# Recognition of a cold-shock protein by an antibody Fv

The site on this cold-shock protein posed a mixed chemical problem. Its strands exposed aromatic side chains, while the surrounding loops carried charged residues and glycines. A binder had to cover nonpolar surface without stranding polar groups away from water.

Target: MSERITGTVKWFNSEKGYGFIAREGGADVFVHYSAIDGAGFRNLAEGEQVEFTVEQSPKGPQAANVTKVGGPVTDDTFDFS

Starting Fv: VH: QVQLQESGPGLVKPSETLSLTCTVSGFSVSDYLWHWVRQAPGKGLEWLGVIVGPYFDEYNTPFTSRLTISVDTSKNQFSLKLSSVTAADTAVYYCARDSFPAIAHWGQGTLVTVSS VL: EIVLTQSPDFQSVTPKEKVTITCRASQSISSALHWYQQKPDQSPKLLIKHASTLASGIPSRFSGSGSGTDFTLTINSLEAEDAATYYCQQSYDSIQTFGQGTKLEIK

All structures and binding outcomes described here were predicted by computation, and none was measured. Each variant was compared with the template, the best design up to that point. Binder residues are labelled heavy or light, and numbering is sequential along each chain.

## 1. Heavy F56V/R97K

Heavy Phe56 in CDR-H2 lay against target Phe30, His32 and Gln62, while heavy Arg97 in CDR-H3 grazed target Glu15. The pair was predicted to diminish binding sharply. No reliable binding mode emerged. Loss of the ring was a plausible cause, but neither replacement was tested alone.

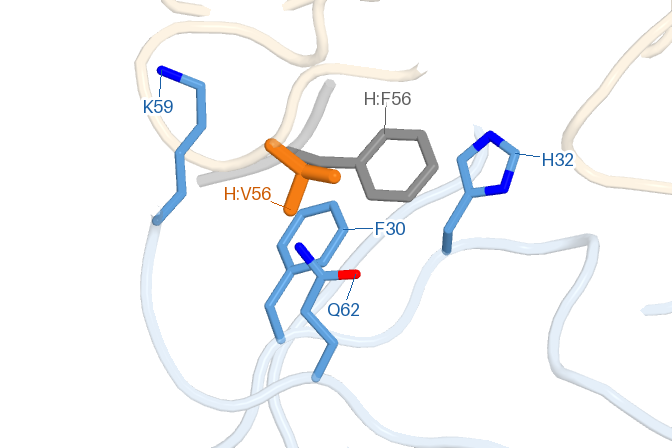
Heavy F56V is overlaid on the template's pose, with the old side chain gray, the new one orange, and target Phe30, His32, Lys59 and Gln62 blue. Throughout, dashed lines are the polar contacts of just the one model drawn; the text follows the consensus of the predictions, so the two can differ.

## 2. Heavy Y32R

Heavy Tyr32 in CDR-H1 rested against target Glu15 and Lys16, hydrogen bonding to the glutamate. With arginine, computed binding went down. The Fv could not be placed with confidence, perhaps because a positive charge had replaced the ring beside the lysine.

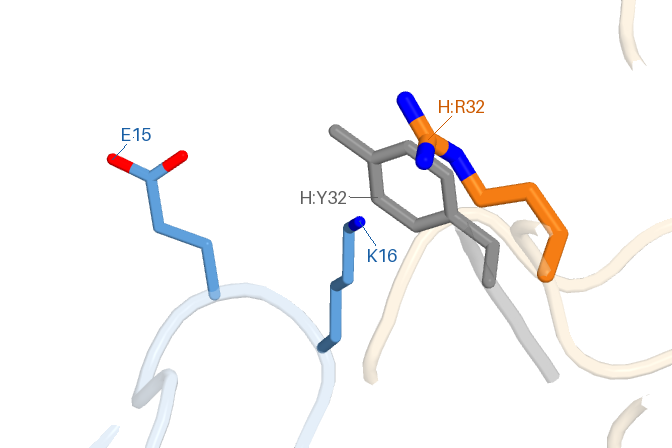
Heavy Y32R is shown with target Glu15 and Lys16.

## 3. Light K49N

Light Lys49, a framework residue, had no persistent contact with the target. Asparagine left predicted binding about the same. It found no steady partner either, and was not carried forward.

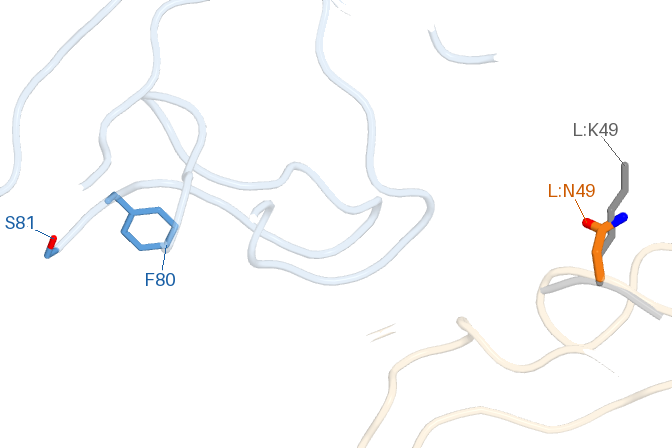
Light K49N is shown with target Phe80 and Ser81.

## 4. Heavy Y55V

Heavy Tyr55 in CDR-H2 covered target Phe20 and Phe30, and its backbone hydrogen bonded to target Gln62. Valine brought a large predicted loss. The arrangement of the complex became uncertain; a short, branched side chain probably could not span the target's rings.

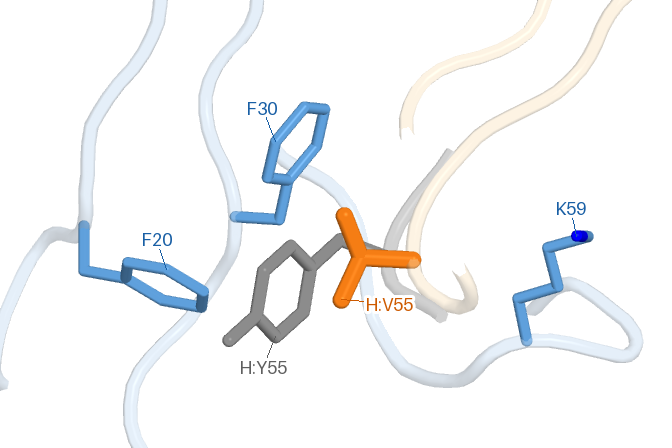
Heavy Y55V is shown with target Phe20, Phe30 and Lys59.

## 5. Light S30K

Light Ser30 in CDR-L1 skimmed target Gly38, Ala39 and Gly40. Lysine was expected to make little difference, and the template was retained. The new residue hydrogen bonded to the backbone of target Gly38, but an exposed bond may scarcely repay the cost of ordering a flexible side chain.

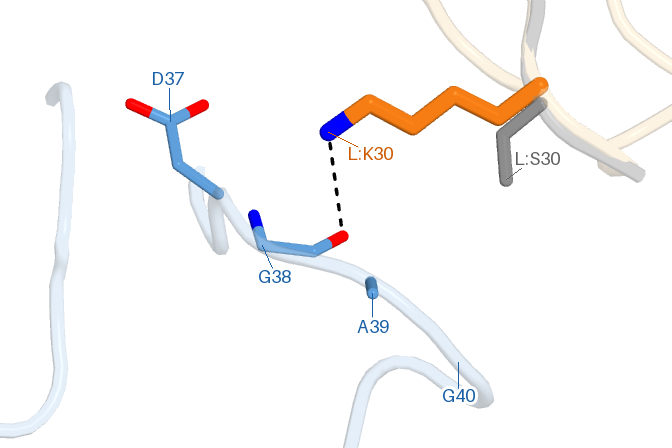
Light S30K is shown with target Asp37, Gly38, Ala39 and Gly40.

## 6. Heavy Y55L

Leucine replaced the heavy Tyr55 ring that lay over target Phe20 and Phe30. This was predicted to destabilize the complex. Leucine still reached both phenylalanines, which may explain why it cost less than valine, but the backbone hydrogen bond to target Gln62 was absent.

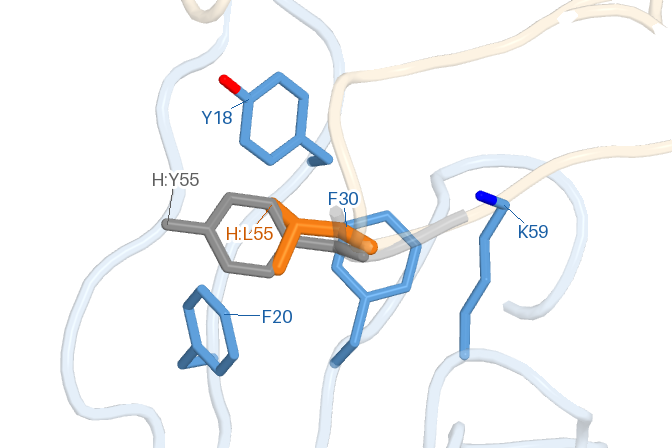
Heavy Y55L is shown with target Tyr18, Phe20, Phe30 and Lys59.

## 7. Heavy P54E

Heavy Pro54 in CDR-H2 made only glancing contact with target Lys59. With glutamate, computed binding was essentially unchanged, and the template stood. The contact remained marginal, suggesting that the opposite charges were poorly placed to pair.

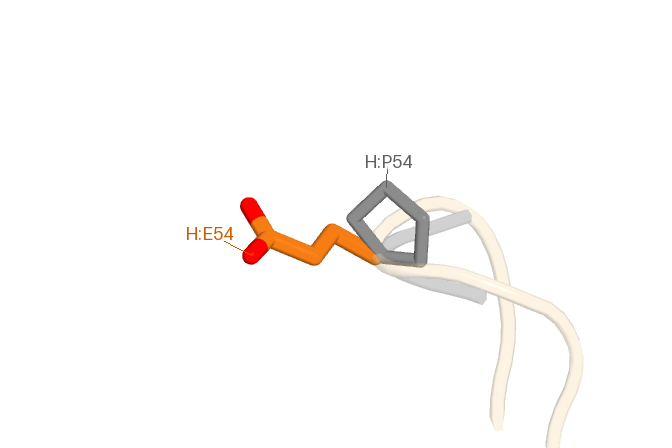
Heavy P54E is shown, with no target residue near enough to draw.

## 8. Heavy P54D/Y55L

Heavy Pro54 bordered target Lys59, and heavy Tyr55 engaged target Phe20, Phe30 and Gln62. Replacing both was predicted to be roughly neutral, and neither replacement was kept. Leucine again met the rings without bonding to the glutamine. Comparison with variant 6 suggested that aspartate offset its cost, although the acid's faint contact with the lysine did not explain how.

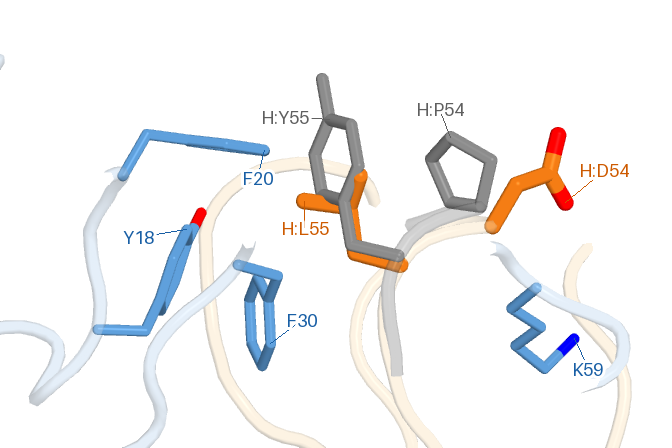
Heavy P54D/Y55L is shown with target Tyr18, Phe20, Phe30 and Lys59.

## 9. Light S94Y

Light Ser94 in CDR-L3 only just reached target Ser34. Tyrosine was expected to hurt binding. Yet it contacted target His32, Ser34 and Ala35 and hydrogen bonded to the backbone of target Ala63. Heavy Leu33 meanwhile lost target Tyr33 and gained target Tyr18, so accommodating the ring may have disturbed the existing fit.

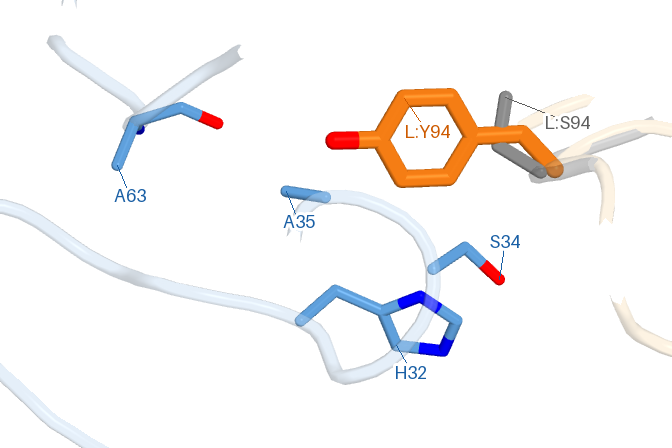
Light S94Y is shown with target His32, Ser34, Ala35 and Ala63.

## 10. Heavy V52L

Heavy Val52 in CDR-H2 sat against target Tyr18 and Phe30. Leucine was predicted to boost binding, and this variant became the template. The same rings remained its partners, while the heavy Gly53 backbone gained a hydrogen bond to target Lys59 and heavy Leu33 lost contact with target Tyr33. The longer side chain probably filled the space over the rings more fully.

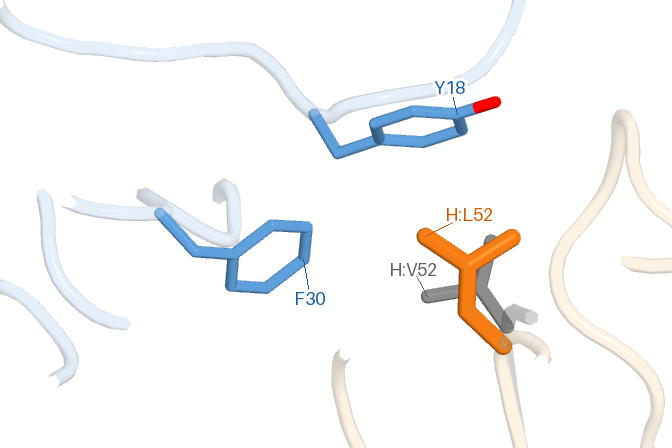
Heavy V52L is shown with target Tyr18 and Phe30.

## 11. Heavy L33R/F100Q

Heavy Leu33 in CDR-H1 touched target His32. Heavy Phe100 in CDR-H3 contacted target Ser14, Gly17, Tyr33, Phe41 and Arg42 and shared a backbone hydrogen bond with target Glu15. Computed binding fell steeply when both were replaced. The Fv shifted, with arginine meeting target Tyr33 and the Lys16 backbone, and glutamine lying against target Phe78. Hydrogen bonds from heavy Asp31, Gly53 and Asp98 disappeared. Either nonpolar residue, or both, may have helped to seat the heavy chain.

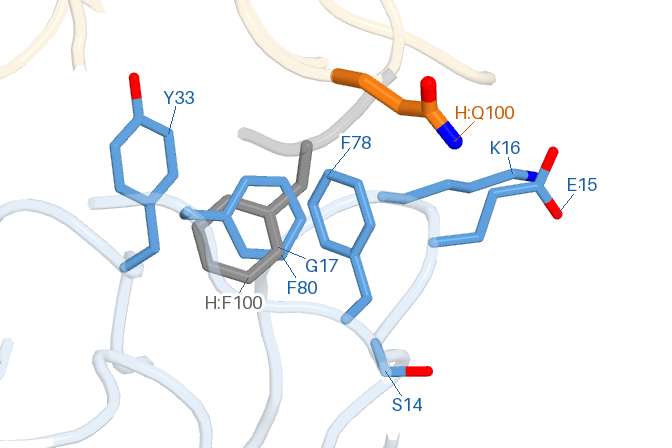
Heavy F100Q is shown with target Ser14, Glu15, Lys16, Gly17, Tyr33, Phe78 and Phe80.

## 12. Heavy Y32E/Y55L

In this template, heavy Tyr32 leaned on target Lys16, and heavy Tyr55 on target Phe20 and Phe30. The combination gave a large predicted loss. Glutamate formed a salt bridge with the lysine and leucine kept its aromatic partners, but CDR-H3 lost hydrogen bonds to target Glu15 and Tyr33. The new ion pair apparently could not compensate, though the cost could not be assigned to either replacement.

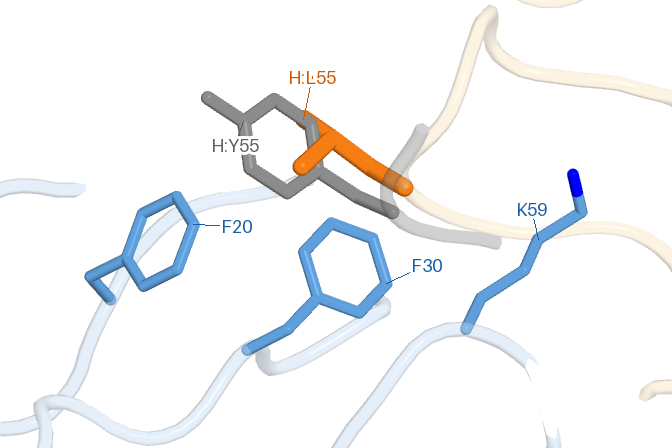
Heavy Y55L is shown with target Phe20, Phe30 and Lys59.

## 13. Light S91V

Light Ser91 in CDR-L3 abutted target Tyr33. Valine was predicted to diminish binding. It preserved that contact and added a hydrogen bond from its backbone to target Arg42, so the contacts did not account for the result.

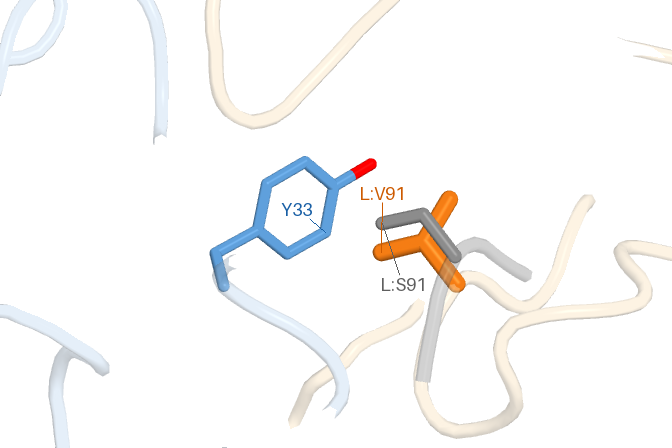
Light S91V is shown with target Tyr33.

## 14. Heavy P101D

Heavy Pro101 in CDR-H3 rested on target Phe41. Aspartate was predicted to destabilize the complex severely. No well-defined orientation was found. Stripping water from a short, charged side chain beside a phenyl ring may have been too costly.

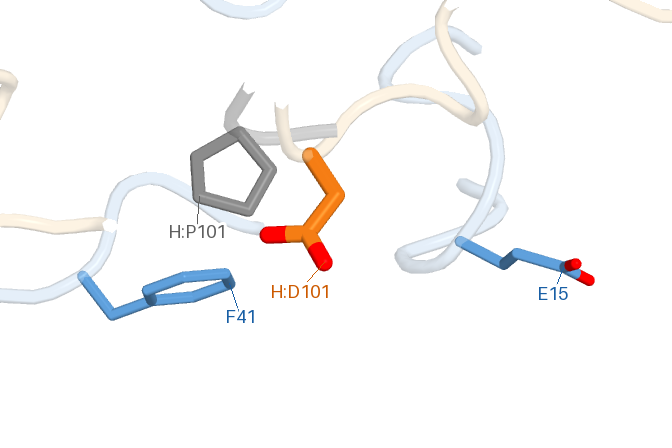
Heavy P101D is overlaid on the template's pose, with target Glu15 and Phe41.

## 15. Light S31I/D93T

Light Ser31 in CDR-L1 had no lasting target contact, and light Asp93 in CDR-L3 brushed target Ser34. Together the replacements gave a predicted gain, and both entered the template. Isoleucine settled against target Gly40 and threonine stayed peripheral, while heavy Phe100 and Pro101 lost contact with target Phe41. Covering the glycine or removing the negative charge could have contributed, but their effects were not separated.

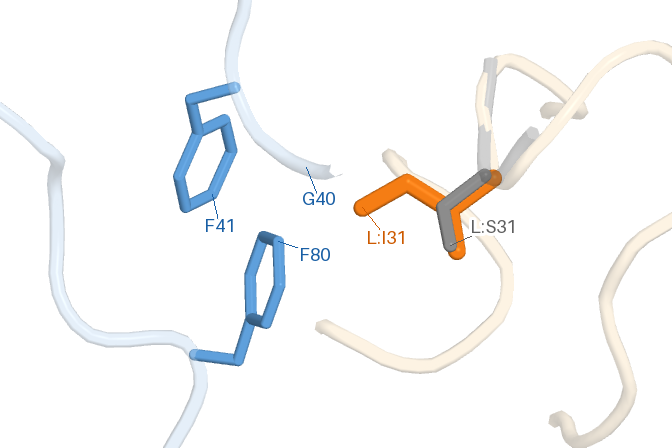
Light S31I is shown with target Gly40, Phe41 and Phe80.

## 16. Heavy Y55D

Heavy Tyr55 still lay across target Phe20 and Phe30. Aspartate was expected to hurt binding greatly. It reached only the latter ring, and was probably both too short and too polar for this patch.

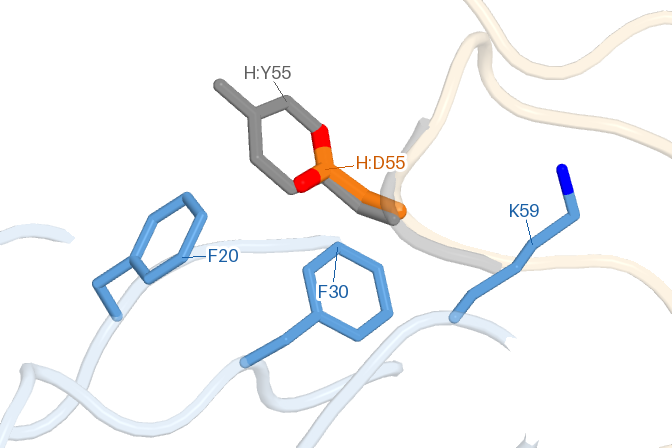
Heavy Y55D is shown with target Phe20, Phe30 and Lys59.

## 17. Heavy P101Q

Heavy Pro101 now made only slight contact with target Tyr33. With glutamine, computed binding went up markedly, and the variant became the template. The new residue lay against target Tyr33 and Phe41 and hydrogen bonded to both the backbone and side chain of target Arg42. Heavy Tyr32 gained a hydrogen bond and heavy Arg97 a salt bridge with target Glu15, although heavy Phe100 left target Gly17 and Tyr33. Unlike aspartate, the longer, neutral amide could plausibly pass the rings and reach polar partners without burying a charge.

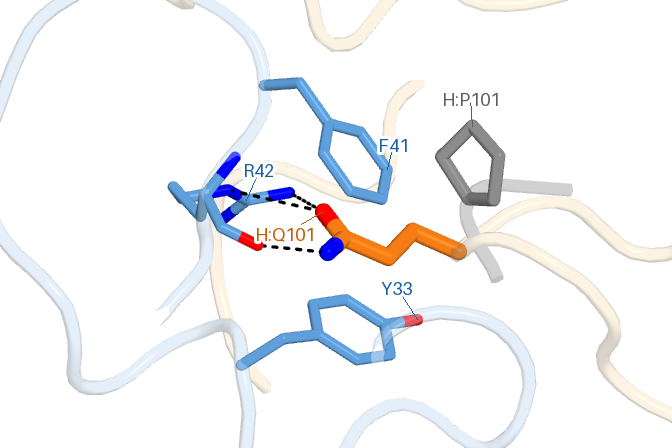
Heavy P101Q is shown with target Tyr33, Phe41 and Arg42.

## 18. Heavy Y55L

In the new template, heavy Tyr55 contacted target Phe20 and Phe30, with its backbone bonded to target Gln62. Leucine left computed binding about level and was not adopted. It retained all of these interactions, including the hydrogen bond lost in variant 6. The remodelled interface may have held the loop well enough to tolerate it.

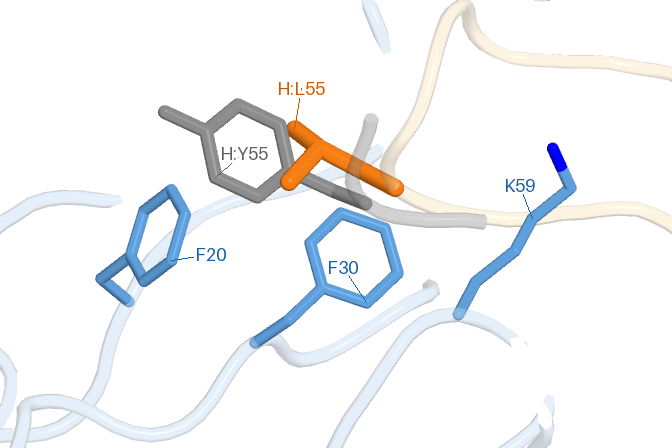
Heavy Y55L is shown with target Phe20, Phe30 and Lys59.

## The resulting design and the preferences of the site

The best design was variant 17, carrying heavy V52L/P101Q and light S31I/D93T. Its interface was confidently modelled, and it showed a large predicted gain over the start.

Final Fv: VH: QVQLQESGPGLVKPSETLSLTCTVSGFSVSDYLWHWVRQAPGKGLEWLGVILGPYFDEYNTPFTSRLTISVDTSKNQFSLKLSSVTAADTAVYYCARDSFQAIAHWGQGTLVTVSS VL: EIVLTQSPDFQSVTPKEKVTITCRASQSISIALHWYQQKPDQSPKLLIKHASTLASGIPSRFSGSGSGTDFTLTINSLEAEDAATYYCQQSYTSIQTFGQGTKLEIK

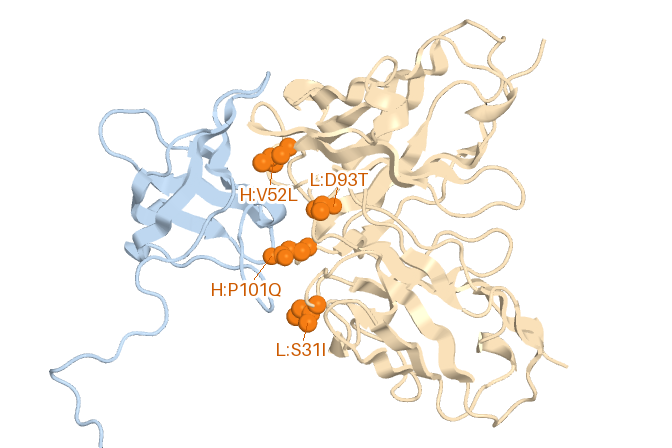
The final complex is shown with the target pale blue, the binder pale orange, and side chains that differ from the start as orange spheres.

The predictions favored substantial nonpolar side chains over the target's aromatic strands: heavy Leu52 on target Tyr18 and Phe30, heavy Tyr55 on target Phe20 and Phe30, and probably heavy Phe56 beside target His32. Leucine could stand in at heavy position 55 only in some backgrounds.

Along the target's loops, they favored heavy Tyr32 beside target Glu15 and Lys16, and especially the neutral amide of heavy Gln101 among target Tyr33, Phe41 and Arg42. Light Ile31 and Thr93 were supported only as a pair, as was retention of heavy Leu33 and Phe100.

The replacements to avoid, by these predictions, were valine or aspartate at heavy position 55, aspartate at heavy 101, arginine at heavy 32, and the bulkier residues tried in place of light Ser91 and Ser94. An added hydrogen bond or salt bridge did not by itself ensure a predicted gain.